A histidine sits on one of the target's helices, with a second histidine right beside it. Each can stack against an aromatic ring or join a hydrogen bond, so both offer a binder a choice of chemistry. The target is a DUF7344 domain-containing protein from Natrialbaceae, and the binder was a 118-residue nanobody.

Target sequence: MIHTDSDSGPLSLDELFGLLAQRRRRYVLYELRDRDHVDVRELAVAIVARETNDPPDNVPEERIERVSIRLHHNDLPMLHDAKLLEYDERQGDVSASTYFELVEKYLEVAEEDEDGTSLS

Starting nanobody: QVQLVQSGGGLVQAGGSLRLSCAASVRISSVSLLGWYRQAPGKQRELVADILGDESPKYADSGKGRFTISRDNAKNTVYLQMNRLKPEDTAVYYCHALRVSDGFFSAWGQGTQVTVSS

Computed backbone of the complex, before any changes:
């Protein structure tokens, strides 16, 4: 169950799927599944690499910077407020939340369906 | 720790001008994004203007053509020049500095009140 009955401000199923509708937010959550703790730059590198099908070492710094800014201002605060991750906005540190397990099954299904060729 | 200290602001008649200043404790030439935001009573904080790296400044529609963001790297200061002020510009104004590479930080100034009387 995504919703926990004892918490104020529960995350509804509609809110959860609204967050997961954005590919970049799914990519953030995939990284946290595999790595309990990352910083904003590490996330941006991984996300750009997935978006372009490039090795992380080939990702241009300019794109990493732009994605980092977007993550900081939009995606990470949204996911933090939904309790899907913990974001220390002053340090740029991201870690899995205690509620992360509740969404893991949806991530597994989504990852299998990402373009059908997610291994490229 | 990064600190942003704001100055300027105050009460001004409609049609008047104000210049806001924001002095940083770090070199602003190394910052990824410098910006000004504002928050009116009962409203959410909104972007007014920002500078991304060395690119040309960008402005929200509400202040476009009336507001100018600039920076002085030698003084580690970012400015917001506000001309032809309207009562709708009344808000607390905040500066923001974000660096995402080579030592991450995100810092906000303490806020300064701007009040435009009709």
């Amino acid at each position: 169950m995504i919703h926990t009955d004892s918490d104020s401000g529960p995350l509804s199923l509609d809110e959860l799927f609204g967050l997961l509708a954005q590919r970049r937010r799914r990519y953030v959550l995939y990284e946290l599944r595999d790595r309990d703790h990352v910083d904003v730059r590490e996330l941006a590198v991984a996300i750009v690499a997935r978006e372009t099908n490039d090795p992380p070492d080939n990702v241009p710094e300019e794109r990493i910077e732009r994605v980092s800014i977007r993550l900081h201002h939009n995606d990470l605060p949204m996911l933090h407020d939904a309790k899907l991750l913990e974001y220390d906005e002053r340090q740029g540190d991201v870690s899995a939340s205690t509620y992360f397990e509740l969404v893991e099954k949806y991530l597994e299904v989504a990852e299998e369906d990402e373009d059908g060729t997610s291994l490229s | 720790q990064v600190q942003l200290v704001q100055s300027g602001g105050g009460l001004v008649q409609a049609g008047g001008s104000l210049r806001l200043s924001c002095a940083a404790s770090v070199r602003i030439s190394s910052v990824s994004l410098l910006g000004w935001y504002r928050q009116a009573p009962g409203k959410q904080r909104e972007l007014v203007a920002d500078i991304l790296g060395d690119e040309s400044p960008k402005y929200a529609d509400s202040g476009k053509g009336r507001f100018t963001i600039s920076r002085d790297n030698a003084k580690n200061t970012v400015y917001l020049q506000m001309n032809r002020l309207k009562p709708e510009d009344t808000a607390v104004y905040y500066c923001h500095a974000l660096r995402v590479s080579d030592g991450f930080f995100s810092a906000w100034g303490q806020g300064t009140q701007v009040t435009v009387s009709s």

All structures and effects on binding here were computational predictions, with nothing measured. Numbering runs sequentially along each chain, without an antibody scheme.

At the start, the nanobody's Leu33 and Leu98 lay against the target's Ile69, and its His96 against His73. Its Phe104 reached the target's Val40, His72 and the stretch from Arg90 to Gly92. Every replacement was made in the nanobody, and each mutant was compared with the parent, the best design up to then.

## L33I and F104Y

Grafting L33I and F104Y onto the starting design improved its predicted grip. In CDR1, Ile33 kept the target's Ile69 and added His73. In CDR3, Tyr104 gave up the target's Val40 and Arg90 but hydrogen-bonded to the Glu89 backbone, a plausible use of its new hydroxyl. The pose also shifted, letting the binder's Asp50 bond to His73, so neither replacement could take sole credit. This mutant became the parent.

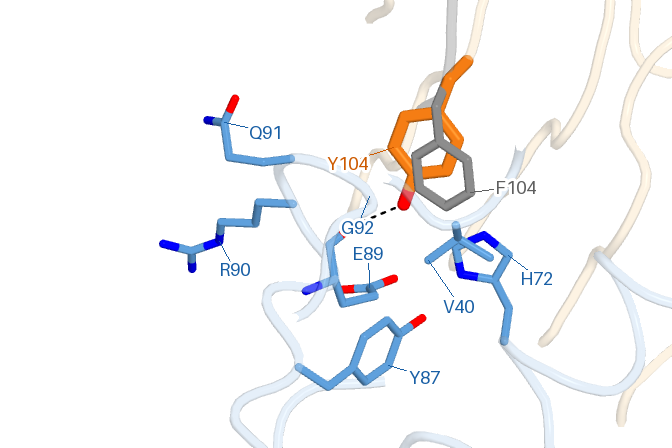
F104Y near the target's His72 and Glu89 to Gly92, with the old side chain gray, the new one orange and target residues blue. These views use one predicted model apiece and draw its polar contacts as dashes; only those that persist from model to model count as bonds in the text.

## L98W

Next came L98W, which sharply lowered predicted affinity. CDR3's Leu98 had rested against the target's His72 and Glu89, whereas the mutant had no reliable pose. The much larger indole may have lacked room among this parent's side chains.

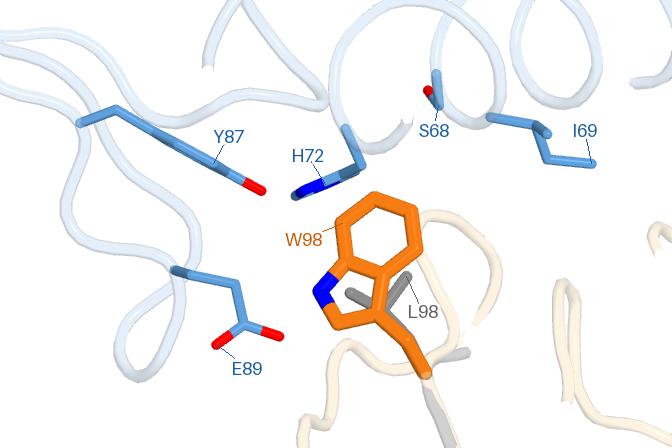
L98W laid onto the parent's pose, near the target's Ile69, His72 and Glu89.

## I33L, D50N, L52F and V100Q

For I33L, D50N, L52F and V100Q, the prediction was a steep decline. Leu33 lost the target's His73, while Asn50 and Phe52 preserved their predecessors' contacts. Gln100 gained a hydrogen bond to the target's His72 but surrendered valine's packing on Glu65, Ile69 and His72. The new bond may have been poor compensation for that packing.

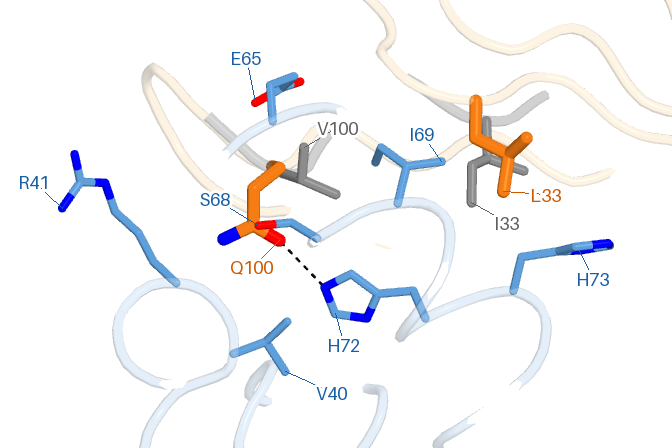
V100Q and I33L beside the target's Glu65, Ser68, Ile69, His72 and His73.

## D50F

Carrying D50F, the complex appeared far less stable in the model. CDR2's Asp50 had hydrogen-bonded to the target's His73, which phenylalanine's side chain cannot do. No dependable pose emerged to show whether the ring offered anything in return.

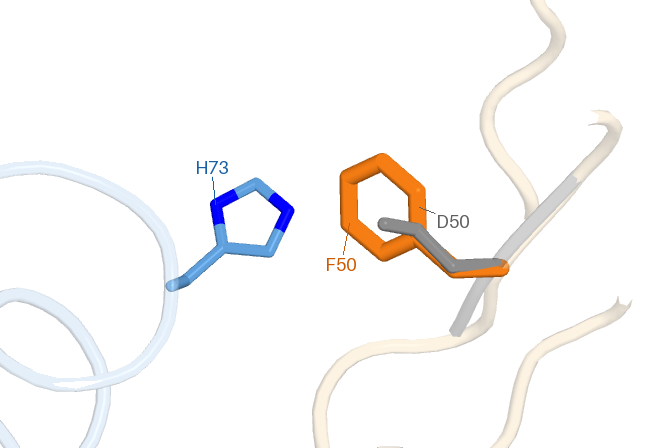
D50F laid onto the parent's pose beside the target's His73.

## D50F, L52P, L98W and S101L

Together, D50F, L52P, L98W and S101L were predicted to boost binding greatly. Trp98 left the target's Glu89 and spread across Val40, Ser68, Ile69 and His72, also hydrogen-bonding to His72. Phe50 traded aspartate's bond for packing against the target's His73. Pro52 only grazed Ile69, and Leu101 settled against the target's Glu65, which serine had scarcely reached.

Both aromatic replacements had fared badly alone, so their value depended on their company. Perhaps the compact proline made room, or the two rings needed each other. All four were carried into the new parent.

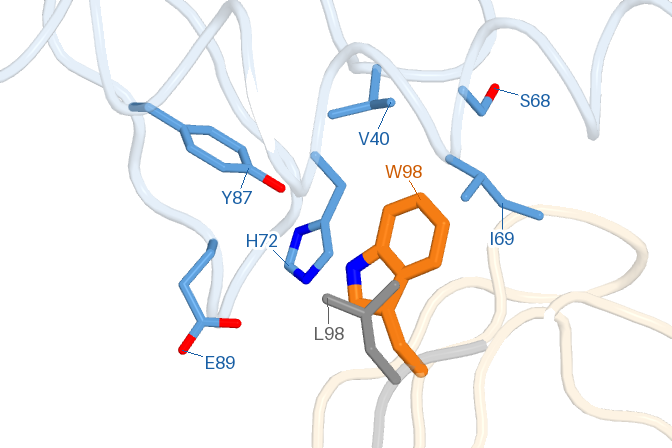
L98W among the target's Val40, Ser68, Ile69 and His72.

## S32K and S106T

With S32K and S106T, the predicted outcome was a large loss of affinity. The binder's Ser32 had hydrogen-bonded to the target's Glu65, and Ser106 to Glu89. Lysine might seem a natural partner for glutamate, and threonine keeps a hydroxyl, yet the mutant found no convincing pose. Extra bulk at either spot may have interfered.

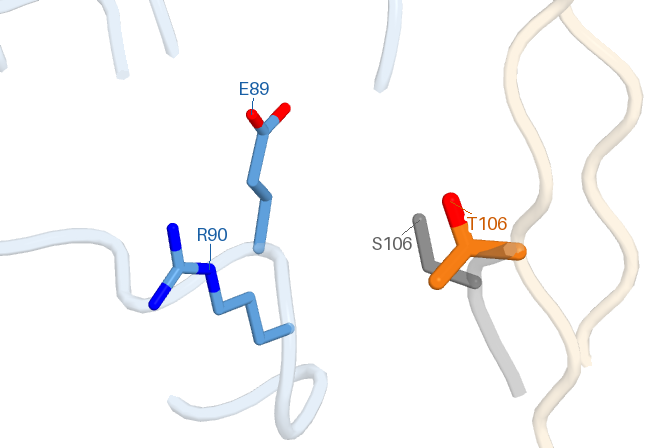
S106T beside the target's Glu89 and Arg90.

## S32P and I33W

Adding S32P and I33W loosened the modelled grip considerably. Pro32 still touched the target's Glu65 but had no hydroxyl to bond with it. Trp33 kept Ile69 and His73 while losing His72, and the nanobody's framework Tyr37 lost its bond to His73. The bigger side chain had bought no wider contact.

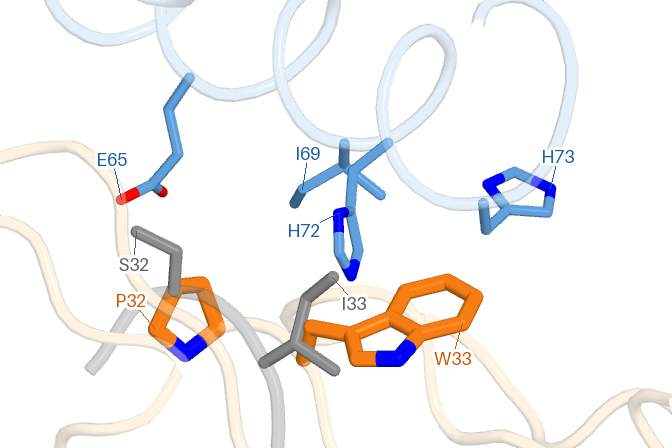
I33W and S32P near the target's Glu65, Ile69, His72 and His73.

## F50H, H96E, L101E and Y104I

Consider F50H, H96E, L101E and Y104I, which left predicted affinity far below the parent's. No trustworthy pose remained. The replacements altered the ring against the target's His73 and removed the tyrosine bonded to its Glu89 backbone. They also put acids where the parent had approached Glu65 and Glu89, so charge repulsion was one plausible cause.

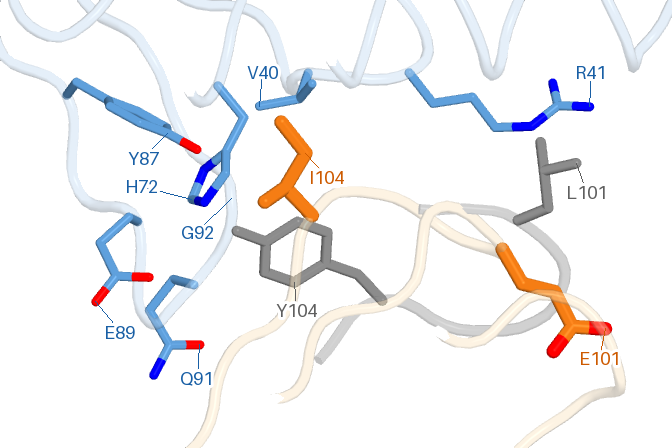
Y104I and L101E laid onto the parent's pose, near the target's Arg41, Glu89, Gln91 and Gly92.

## I33V and S106P

The forecast for I33V and S106P was a major decline, with no well-defined pose. Valine shortened a side chain that had touched the target's Ile69, His72 and His73. Proline removed the hydroxyl facing the target's Glu89 and may have distorted the end of CDR3.

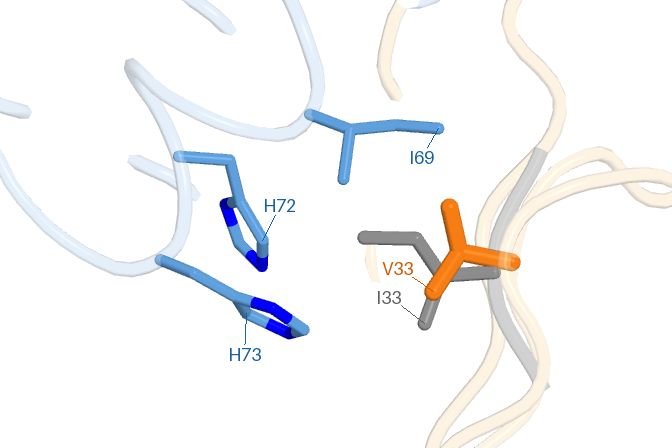
I33V laid onto the parent's pose, near the target's Ile69, His72 and His73.

## F50W and P52S

With F50W and P52S, the modelled complex looked much less stable, and its pose was uncertain. Phe50 had lain against the target's His73, while Pro52 had only brushed Ile69. Tryptophan may have been too large, or serine may have relaxed a useful constraint on CDR2.

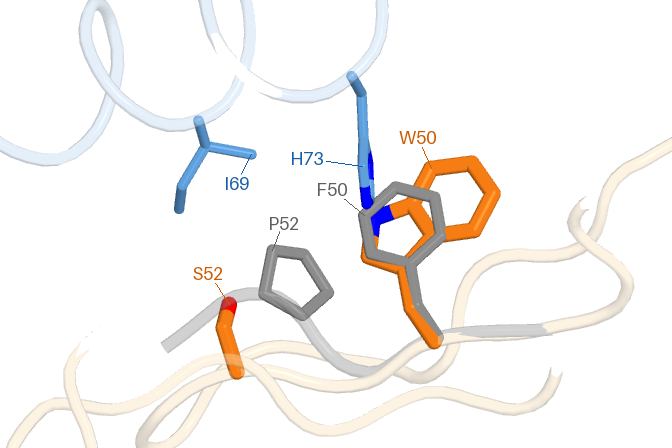
F50W and P52S laid onto the parent's pose, near the target's Ile69 and His73.

## I33T

On its own, I33T was predicted to strengthen binding. Thr33 let go of the target's His72, kept its packing on Ile69 and His73, and added a hydrogen bond to His73. Threonine is branched like isoleucine but carries a hydroxyl, which probably suited this meeting of greasy and polar neighbours. The binder's Tyr37 and Phe50 also gained packing, on His73 and Ile69 respectively. Although its Lys58 came near the target's like-charged Arg70, this mutant became the parent.

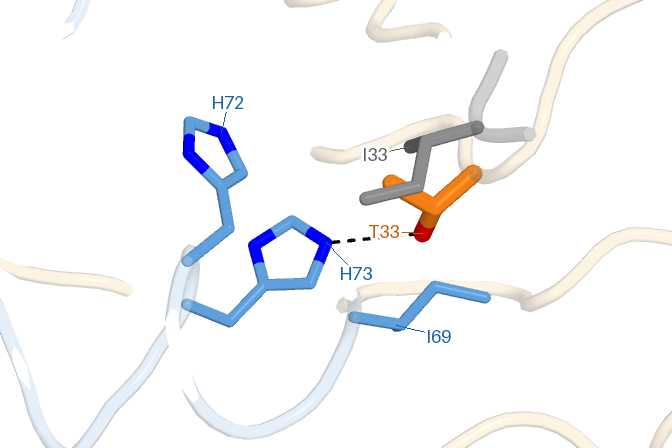
I33T beside the target's Ile69, His72 and His73.

## S32A and L34Q

For S32A and L34Q, the computed result was a heavy loss of affinity, without a credible pose. Alanine removed the hydroxyl bonded to the target's Glu65. The binder's Leu34 had no steady target contact, but this position usually faces a nanobody's core, where glutamine could have been disruptive.

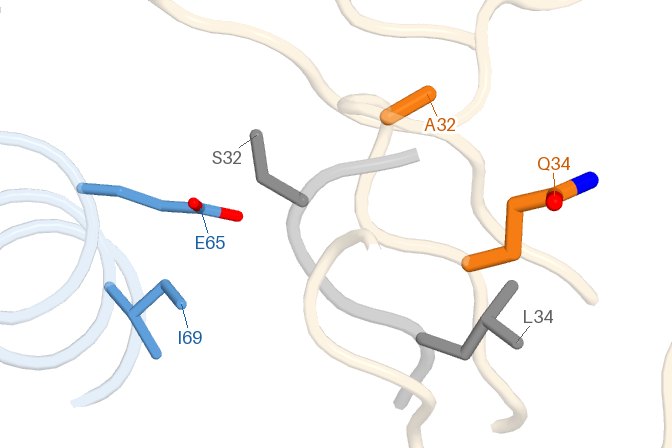
S32A and L34Q, with the target's Glu65 and Ile69.

## S32Y and L101D

Introducing S32Y and L101D greatly weakened the predicted grip and left the pose unresolved. Tyrosine put a bulky ring where serine had fitted against the target's Glu65 and Ile69. Leu101 had packed against the target's Arg41, Glu61 and Glu65, so aspartate may have met more repulsion than attraction.

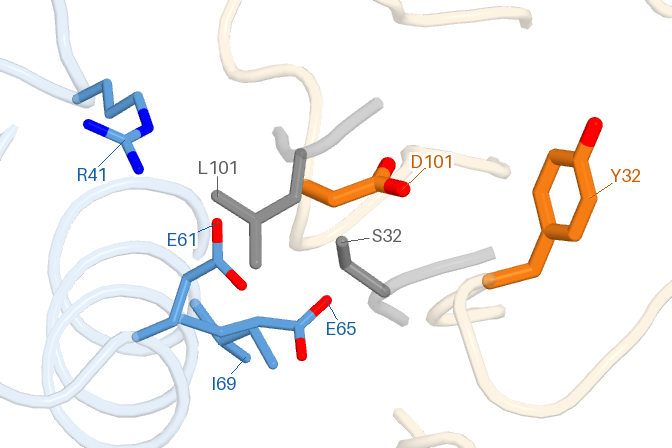
L101D and S32Y laid onto the parent's pose, near the target's Arg41, Glu61, Glu65 and Ile69.

## L34T and W98S

L34T and W98S lowered expected affinity steeply. Serine could hardly cover the surface that Trp98 had spanned from the target's Val40 to His72. With no reliable pose, though, that loss could not be separated from any internal effect of Thr34.

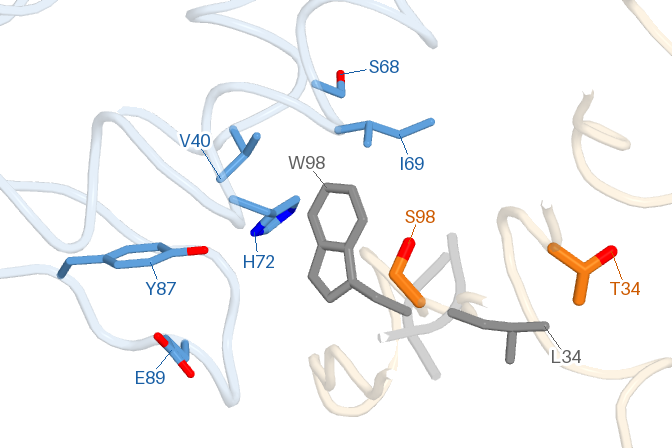
W98S and L34T, with the target's Val40, Ser68, Ile69 and His72.

## T33R and S106I

The call for T33R and S106I was a pronounced decline in predicted binding, and no firm pose formed. Both replacements removed small hydroxyl side chains, one bonded to the target's His73 and the other to Glu89. Long, charged arginine and greasy isoleucine were probably awkward substitutes.

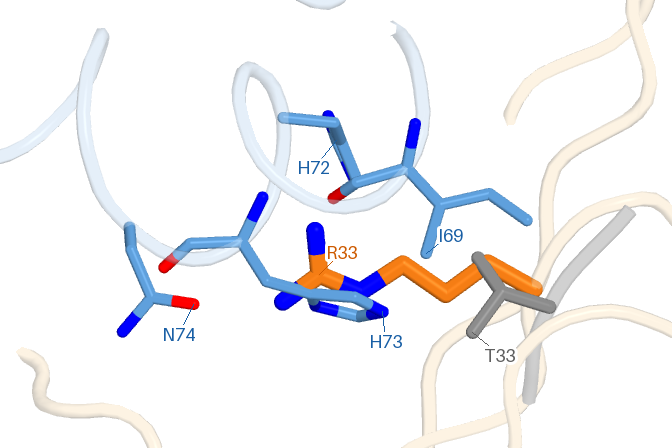
T33R laid onto the parent's pose, near the target's Ile69, His72, His73 and Asn74.

## D54S, E55V, V100R and Y104W

Bearing D54S, E55V, V100R and Y104W, the complex was predicted to be far less stable, its pose unsettled. The two CDR2 acids had made little target contact. Arginine, however, replaced a valine beside the target's positive Arg41, and tryptophan displaced a tyrosine bonded to the Glu89 and Gly92 backbone. Either could have contributed.

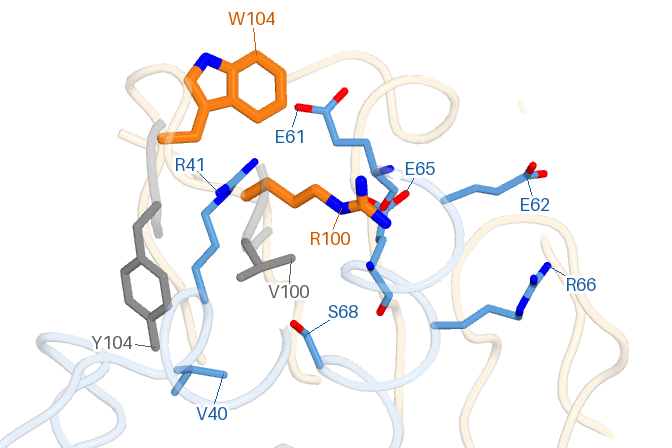
Y104W and V100R laid onto the parent's pose, with the target's Val40, Arg41, Glu65 and Ser68.

## S32Y, L34Q, F50I and Y104D

In the model, S32Y, L34Q, F50I and Y104D severely compromised binding. Beyond the CDR1 changes, the nanobody lost one ring against the target's Ile69 and His73 and another against Gln91 and Gly92. Without a dependable pose, the blame could not be apportioned.

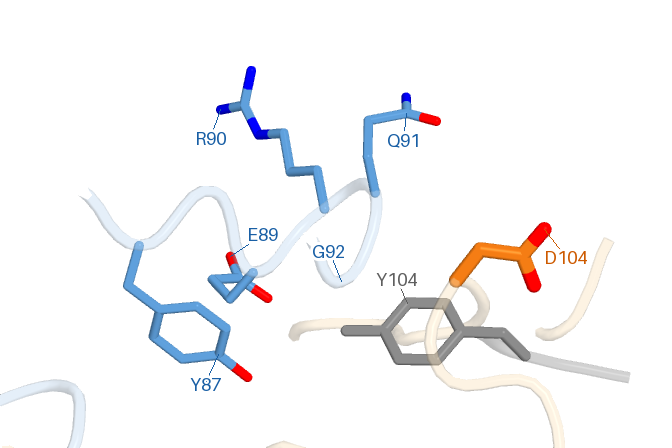
Y104D laid onto the parent's pose, beside the target's Tyr87 and Glu89 to Gly92.

## T33L and L101H

For T33L and L101H, the predicted outcome was essentially unchanged affinity. Leu33 kept its packing on the target's His73 but lost the hydrogen bond and Ile69, while His101 retained only Glu65. The binder's Tyr37 also let go of His73. These thinner contacts did not explain the tie, which suggested that Thr33's bond was not indispensable. The parent stayed.

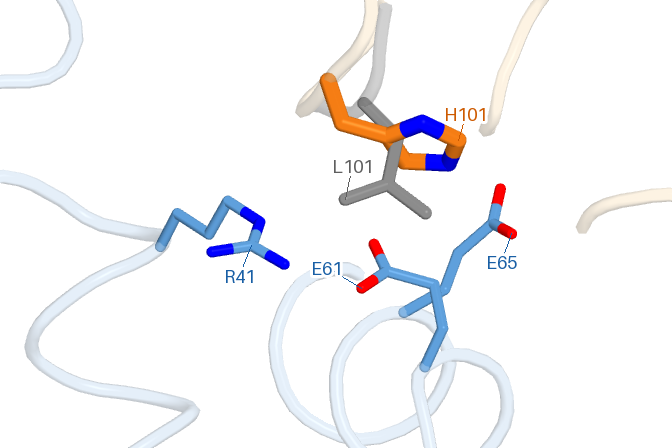
L101H beside the target's Arg41, Glu61 and Glu65.

## What the target wants

The best design was the I33T mutant, predicted to bind far better than the start and with a confidently modelled interface. Its net replacements were L33T, D50F, L52P, L98W, S101L and F104Y.

Final nanobody: QVQLVQSGGGLVQAGGSLRLSCAASVRISSVSTLGWYRQAPGKQRELVAFIPGDESPKYADSGKGRFTISRDNAKNTVYLQMNRLKPEDTAVYYCHAWRVLDGYFSAWGQGTQVTVSS

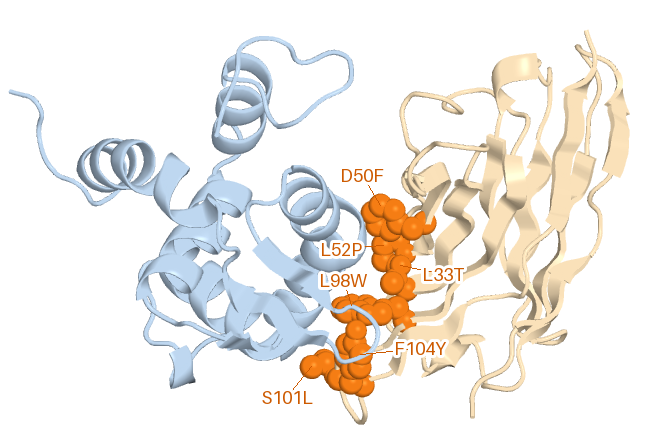
The whole final complex, with the target pale blue, the binder pale orange and side chains that differ from the start as orange spheres.

The predictions favored covering the target's Ile69, His72 and His73 with side chains that combine packing and hydrogen bonding. On the binder, that meant Trp98 at His72, and Thr33, Phe50 and framework Tyr37 around His73. Trp98 and Phe50 succeeded only as part of a set with Pro52 and Leu101.

Around that centre, the favored designs kept small hydroxyls, Ser32 and Ser106, facing the target's Glu65 and Glu89. They placed Tyr104 against its Glu89 to Gly92 loop, and nonpolar Val100 and Leu101 along Arg41 and Glu65.

The predictions argued against acids at binder position 101, tryptophan or arginine at 33, long polar side chains at 100, and replacing Leu34, Tyr104 or either serine. Those warnings came from combined replacements, so each remains tentative. Among changes tested alone, the one they favored was a small, branched, hydroxyl-bearing side chain at 33, beside the target's His73.